The starting design was a 125-residue nanobody set against the bacterial RNA-binding protein KhpA. Its CDR1 and CDR2 loops lay on the target's helices, while CDR3 reached from the helices across the neighbouring strands. Nothing was measured at the bench: all structures and effects on binding were computed.

Target sequence: MEELMRLITSYIVDEPETIDIECNEEPNCQEVTLKVPEIYMGKVIGKNGRIAKAIRLIANVKTNKNSKKVYVNIVSKDG

Starting binder sequence: EVQLVESGGGLVQPGGSLRLSCAASGFTSKFGSMAWFRQAPGKEREGVSGILLYTGETYYADSVKGRFTISSDNAKNTVYLQMNSLRPEDTAVYYCARSESYGNPLEGPPRYFYWGKGTLVTVSS

The two are predicted to dock like this:
């Protein structure tokens, strides 16, 4: 999960290494948190939230039939 | 210090209306979400409505859709819940909540939620 989020964010922001990515468990991540610098929050959310929605869809595509929903938290690092 | 203060609860007859307010203080981020939850005696707390502060997108539980309207005044750090066509089954303590995560606040785990103390709404003849 962490590698997937790192790949996605590398296409969204200029400095993807500034985004902290935390999974609650590996390999069975059910909750991933993206801690995003405030200057990049608008890009990660996207117009009308479209980028954030896409991130959540992609995070749930890798599941098998028995996989639970993955919750994606998108929070500002400045808090 | 982070605080959420609900107001506007009370006793109202069936078919009546109430407007709840939730004033937030100590929050500086515009990217979070705010929501209303409710809990009737002997029942689990349930999501009612939510709003994304950055985009203005709104969410409603099916049981309140068409009757309740959530809105925000970001300049005052306040969200409102306009409750119309109230029914006895709407009787509950209504809680304001704020999540630091961007996204539908009714569908996430409650981690990172800040909660108010609640305001009682009673719908009875």
């Amino acid at each position: 999960m962490e590698e997937l989020m790192r790949l996605i964010t590398s296409y969204i922001v200029d400095e993807p290494e500034t985004i902290d990515i935390e999974c609650n468990e590996e390999p069975n991540c059910q909750e991933v948190t993206l801690k995003v610098p405030e200057i990049y929050m608008g890009k990660v959310i996207g117009k009308n939230g479209r980028i954030a929605k896409a991130i959540r869809l992609i995070a749930n595509v890798k599941t098998n039939k028995n996989s639970k929903k993955v919750y994606v938290n998108i929070v500002s690092k400045d808090g | 210090e982070v605080q959420l203060v609900e107001s506007g609860g009370g006793l109202v007859q069936p078919g009546g209306s109430l407007r709840l307010s939730c004033a937030a203080s100590g929050f500086t981020s515009k990217f979070g979400s705010m929501a209303w939850f409710r809990q009737a005696p002997g029942k689990e707390r349930e999501g009612v409505s939510g709003i994304l502060l950055y985009t203005g997108e709104t969410y409603y539980a099916d049981s309140v859709k068409g009757r309740f309207t959530i809105s925000s005044d970001n300049a005052k750090n306040t969200v409102y819940l306009q409750m119309n066509s109230l029914r006895p089954e709407d009787t509950a303590v209504y809680y304001c909540a704020r999540s630091e995560s961007y996204g539908n606040p009714l569908e996430g785990p409650p981690r990172y939620f800040y909660w108010g103390k609640g305001t009682l709404v009673t719908v009875s003849s």

Numbering is sequential along each chain and follows no antibody scheme. The binder's Phe31, in CDR1, rested against target Glu38, Met41 and Ile45. In CDR2, Tyr54 covered target Gly42 and Ile45, and Glu57 formed a salt bridge with target Lys53. In CDR3, Ser101 sat against target Asn73, while Tyr102 lay on target Ile45 and Ala52 and used its backbone to hydrogen-bond to Arg56 and the backbone of Ile74. Further along, Pro109 met target Tyr71, and Glu107 and Arg111 paired with target Lys69 and Glu31, respectively. Each design was made by mutating the running best, initially this binder.

The Tyr54His variant was predicted to engage the target about as strongly as the running best did. Where tyrosine had covered target Gly42 and Ile45, the smaller histidine only grazed Ile45, and the salt bridges from binder Glu57 and Glu107 disappeared. These losses did not explain the even result. Tyr54 stayed.

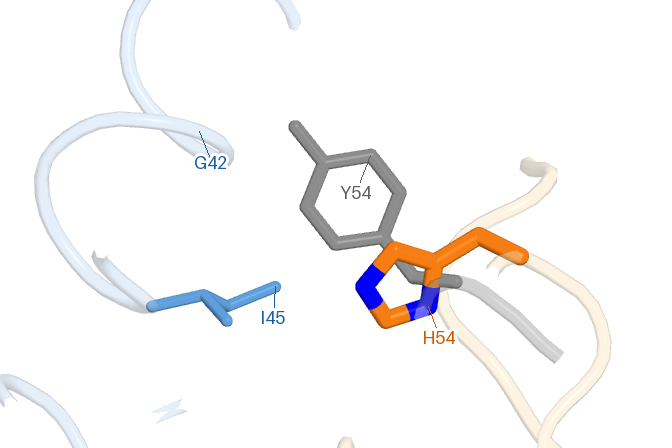
Tyr54His beside target Gly42 and Ile45, with the old side chain in gray, the new one in orange and target residues in blue. Each close-up shows one of several predicted models, with close polar atoms joined by dashes; some don't hold up in repeat predictions, and the text doesn't count them.

According to the structural model, Ser101Met+Tyr112His left binding essentially unaffected. Methionine gave up serine's hydrogen bond to the backbone of target Ile74, kept the contact with Asn73 and reached Val75. Also in CDR3, His112 lost the tyrosine's faint contact with target Thr33 and Asn73, and binder Arg111 lost its salt bridge. Gains and losses may have cancelled, and neither mutation was kept.

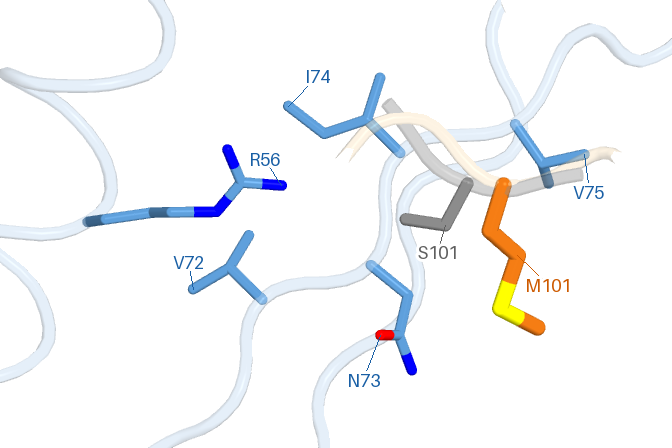
Ser101Met with target Asn73, Ile74 and Val75.

Pro109Ser was expected to make the nanobody bind much as before. Serine still lay against target Tyr71, and its hydroxyl added a hydrogen bond to Glu31. Binder Tyr112 gained one to target Thr33, but the salt bridges to Lys53 and Lys69 were lost, perhaps offsetting the new bonds. The starting design remained the running best.

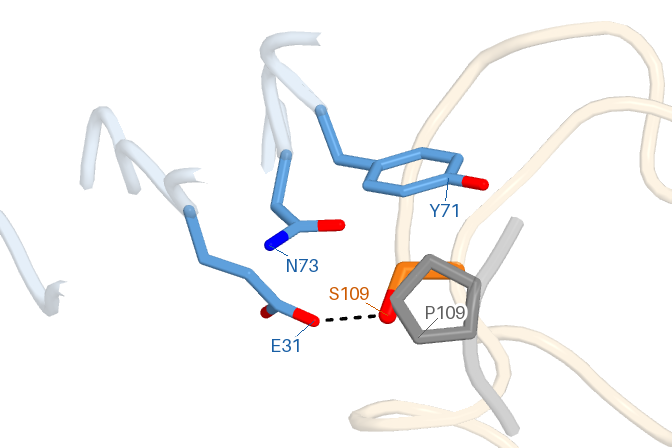
Pro109Ser with target Glu31, Tyr71 and Asn73.

With Ser29Asn+Ser101Ile, the modelled binder appeared to hold the target more tightly. Asn29, in CDR1, only brushed target Ser76, as serine had. Ile101 stayed against target Asn73 and traded the hydrogen bond to Ile74 for contact with Val75. Methionine had made the same trade in a design that gained nothing, so the contacts did not settle which mutation helped. Both were carried forward.

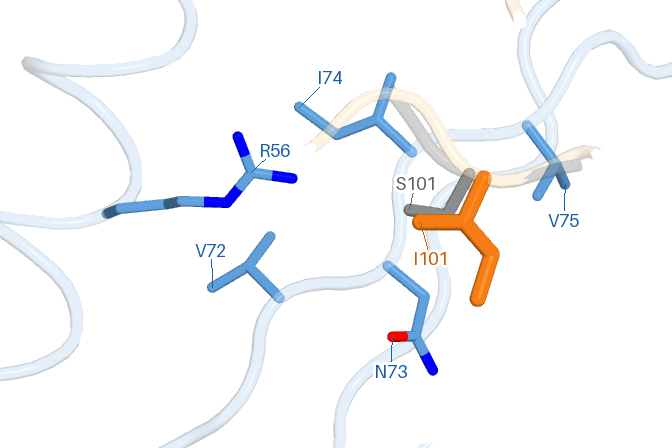
Ser101Ile with target Asn73, Ile74 and Val75.

Under Glu57Pro+Tyr102Phe, interaction with the target was predicted to be strongly disfavoured. The binder could no longer be placed reliably, leaving no new contacts to inspect. Proline removed the charge that had paired with target Lys53 and may have strained CDR2, while phenylalanine removed the hydroxyl from a ring seated among target Ile45, Ala52 and Ile74. Either could have been responsible, and both were dropped.

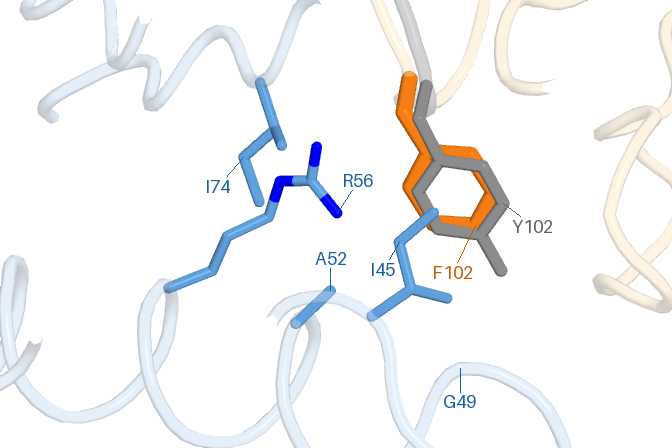
Tyr102Phe with target Ile45, Ala52, Arg56 and Ile74.

For Ile101Thr, the computed result was a loss of binding relative to the running best. Threonine is branched like isoleucine, but smaller and polar. It touched the same target residues, Asn73 and Val75, so the contacts gave no clear cause, though a hydroxyl without a partner may have been costly there. Ile101 was retained.

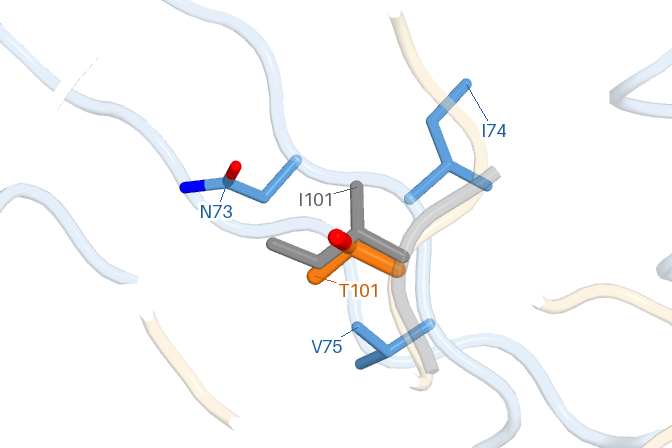
Ile101Thr with target Asn73, Ile74 and Val75.

The Ile101Leu variant engaged the target less strongly in the model than the running best did, and was set aside. Leucine also lay against target Asn73 and Val75. Since it matches isoleucine in size and is similarly hydrophobic, the position seemed sensitive to side-chain shape.

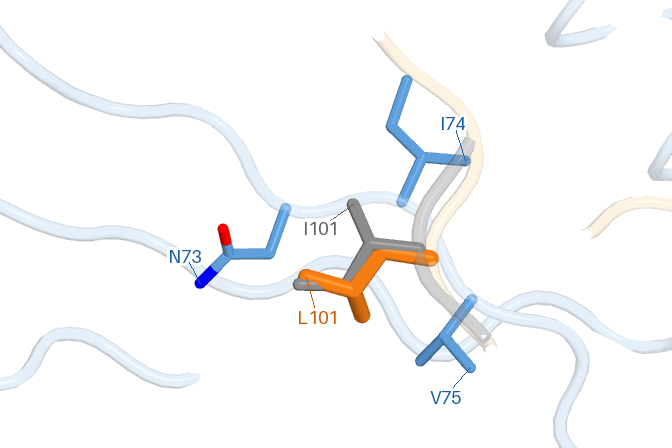
Ile101Leu with target Asn73, Ile74 and Val75.

According to the prediction, Tyr102Trp greatly decreased binding. Tyrosine had fitted against target Ile45, Ala52 and Ile74 while its backbone bonded to Arg56 and Ile74; with tryptophan, no dependable arrangement of the complex emerged. The double ring was probably too bulky for this spot between helix and strand, and Tyr102 stayed.

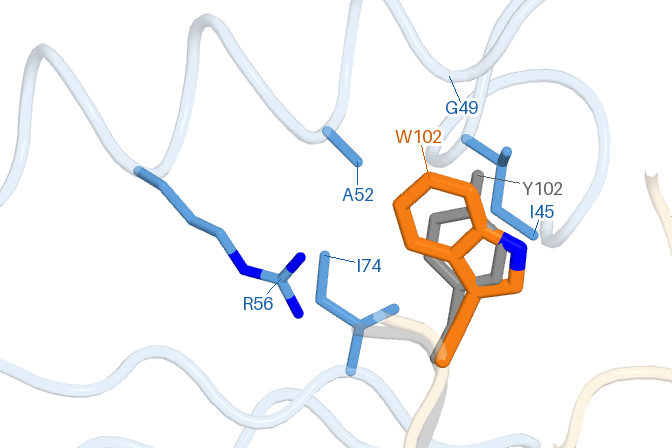
Tyr102Trp with target Ile45, Ala52, Arg56 and Ile74.

Phe31Tyr+Pro109Arg made little difference to predicted binding. Tyr31 kept phenylalanine's contacts with target Glu38, Met41 and Ile45. In the running best, Pro109 only skimmed target Glu31 and Asn73, whereas arginine formed a salt bridge with Glu31 and leaned on Tyr71. Surface charge pairs often yield little because water competes for them, which may have applied here. Neither mutation was adopted.

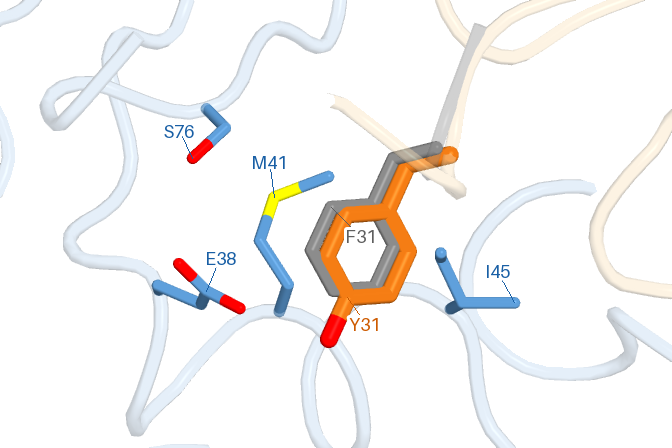
Phe31Tyr with target Glu38, Met41 and Ile45.

With Asn104Tyr+Pro109Lys, the binder appeared in the model to bind more tightly. Asn104, in CDR3, had made no lasting contact. Tyrosine lay against target Arg56, Tyr71 and Val72 and hydrogen-bonded to Arg56 and the Val72 backbone, and the backbone of binder Gly103 also bonded to Arg56. Lys109 settled against target Glu31, which proline had only skimmed. These additions apparently outweighed the loss of the salt bridges from binder Glu57 and Arg111 and of Tyr102's contact with target Ala52. The pair entered the running best together, their shares in the gain unresolved.

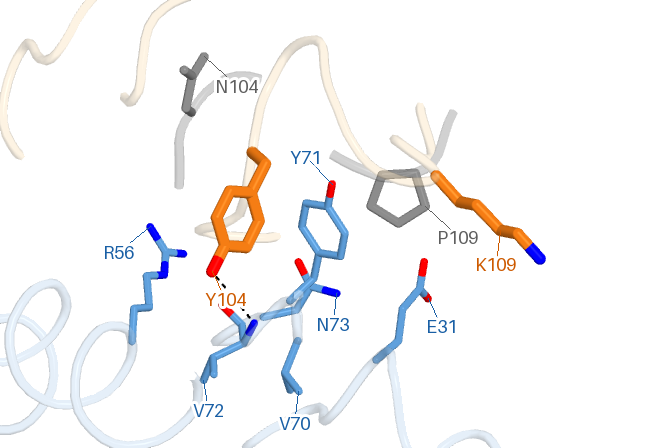
Asn104Tyr+Pro109Lys with target Glu31, Arg56, Tyr71 and Val72.

Under Tyr54Thr+Glu100Phe, interaction was expected to be disfavoured. Thr54 still met target Ile45 but no longer covered Gly42, where the absence of a side chain leaves room for a flat ring. Phe100, in CDR3, merely brushed target Ile74 and Val75, much as glutamate had brushed Val75. Binder Arg111 regained its salt bridge, but the design was dropped, with neither mutation singled out as the cause.

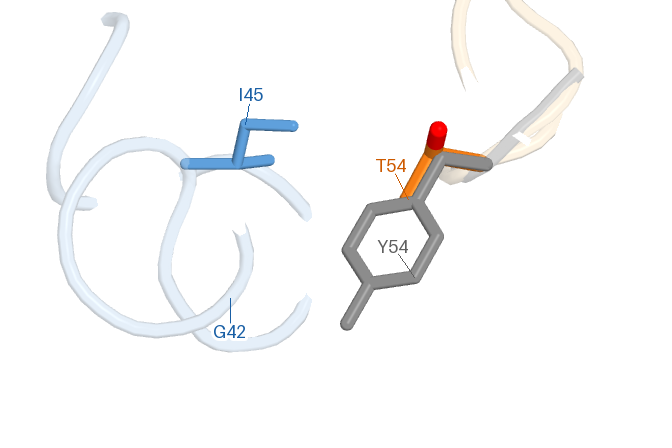
Tyr54Thr with target Gly42 and Ile45.

For Glu100Val+Glu107Tyr, the modelled result was a large loss of binding against the running best. Val100, like glutamate, hardly reached the target. Tyr107 stayed on target Tyr71 and hydrogen-bonded to Glu31, but gave up the salt bridge to Lys69. Losing that charge, or the one at position 100, may have mattered, although contacts gained elsewhere made the size of the drop hard to explain. Both glutamates were retained.

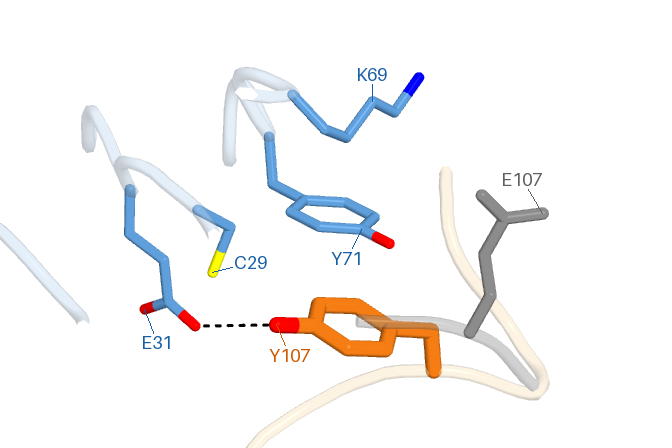
Glu107Tyr with target Glu31, Lys69 and Tyr71.

The Ile101Thr+Tyr104Met variant was predicted to engage the target far less strongly than the running best did. Thr101 kept target Asn73 but lost Val75. Met104 touched only target Arg56 and made neither of tyrosine's hydrogen bonds. The backbone bonds from binder Tyr102 and Gly103 to Arg56 also went, as did the salt bridge to target Lys69. Threonine had already been unfavourable alone, so both mutations probably contributed, and neither was kept.

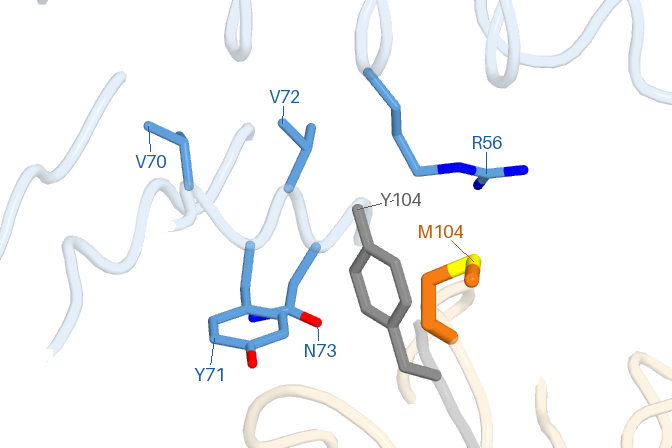
Tyr104Met with target Arg56, Tyr71 and Val72.

In the structural model, Glu57Ile+Tyr104Lys decreased binding. Position 57 merely exchanged a glancing contact with target Lys53 for one with Asn48. Lys104 held none of tyrosine's contacts, possibly because target Arg56 repelled its positive charge. Binder Gly103 lost its hydrogen bond and Glu107 its salt bridge. The running best was unchanged.

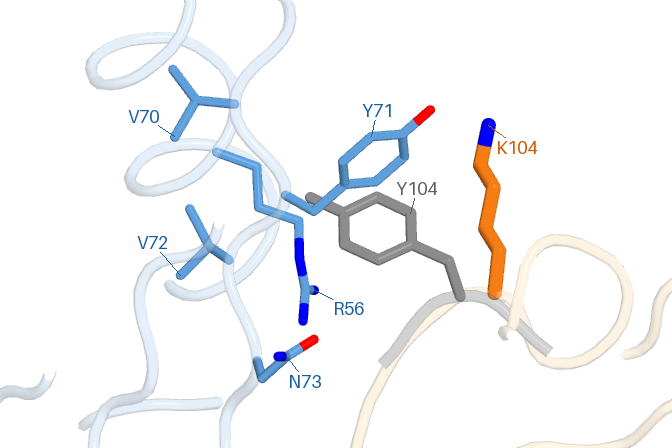
Tyr104Lys with target Arg56, Tyr71 and Val72.

Tyr104Trp was computed to make the nanobody bind worse. Tryptophan still rested on target Arg56 and Tyr71, but lost the contact with Val72 and the hydrogen bonds to Arg56 and the Val72 backbone. This single mutation suggested that the site rewarded tyrosine's shape and hydroxyl beyond aromatic bulk alone. Tyr104 stayed.

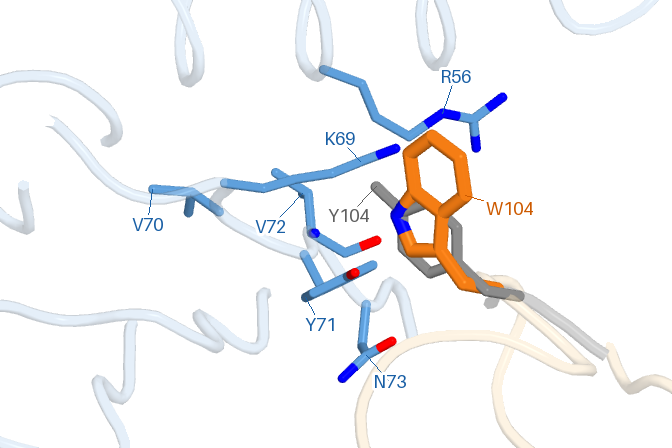
Tyr104Trp with target Arg56, Tyr71 and Val72.

With Ile101Ala, the binder was predicted to bind much more tightly, and the mutation was kept. Alanine gave up isoleucine's packing against target Asn73 and Val75 and only grazed Ile74 and Val75. However, neighbouring Tyr102 now pressed against target Ala52 and Arg56, and binder Glu107 gained a hydrogen bond to target Tyr71. The small methyl group may have let the rest of CDR3 seat more closely.

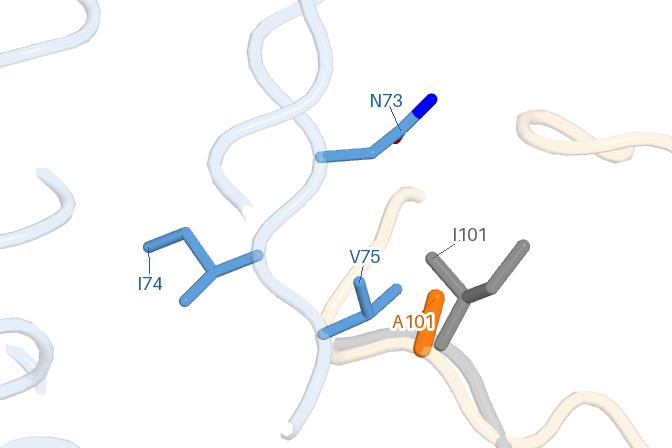
Ile101Ala with target Asn73, Ile74 and Val75.

This last design was the best overall. It differed from the start by Ser29Asn+Ser101Ala+Asn104Tyr+Pro109Lys, had a confidently modelled interface and was predicted to bind far better.

Final binder sequence: EVQLVESGGGLVQPGGSLRLSCAASGFTNKFGSMAWFRQAPGKEREGVSGILLYTGETYYADSVKGRFTISSDNAKNTVYLQMNSLRPEDTAVYYCARSEAYGYPLEGKPRYFYWGKGTLVTVSS

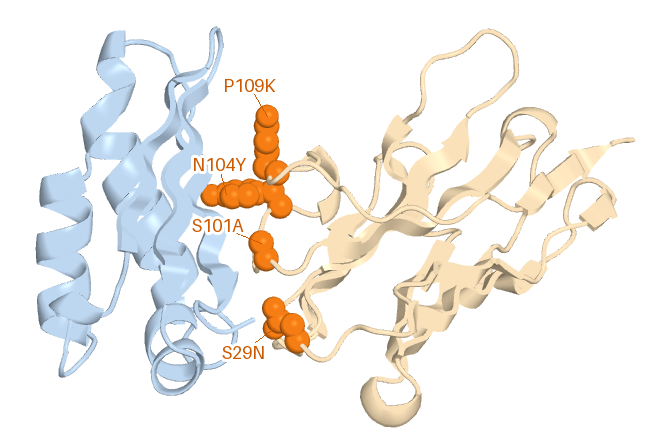
The final complex, with the target in pale blue, the binder in pale orange and side chains that differ from the start as orange spheres.

Overall, the predictions favoured a CDR3 anchored by two tyrosines around target Arg56: Tyr102 against Ile45, Ala52 and Ile74, and Tyr104 against Tyr71 and Val72, supported by backbone hydrogen bonds from Tyr102 and Gly103. Beside them, position 101 did best with alanine, although larger residues touched more of the target. The preferred design also matched charges, with Glu57, Glu107 and Lys109 facing target Lys53, Lys69 and Glu31, though no salt bridge was shown to be essential. On the helices it kept aromatic rings at binder positions 31 and 54, where tyrosine and histidine, respectively, were tolerated. The predictions argued against tryptophan at 102 or 104 and leucine or threonine at 101. Less certainly, because these came in paired mutations, they disfavoured methionine or lysine at 104, phenylalanine at 102, threonine at 54, and replacing the glutamates at 57, 100 and 107.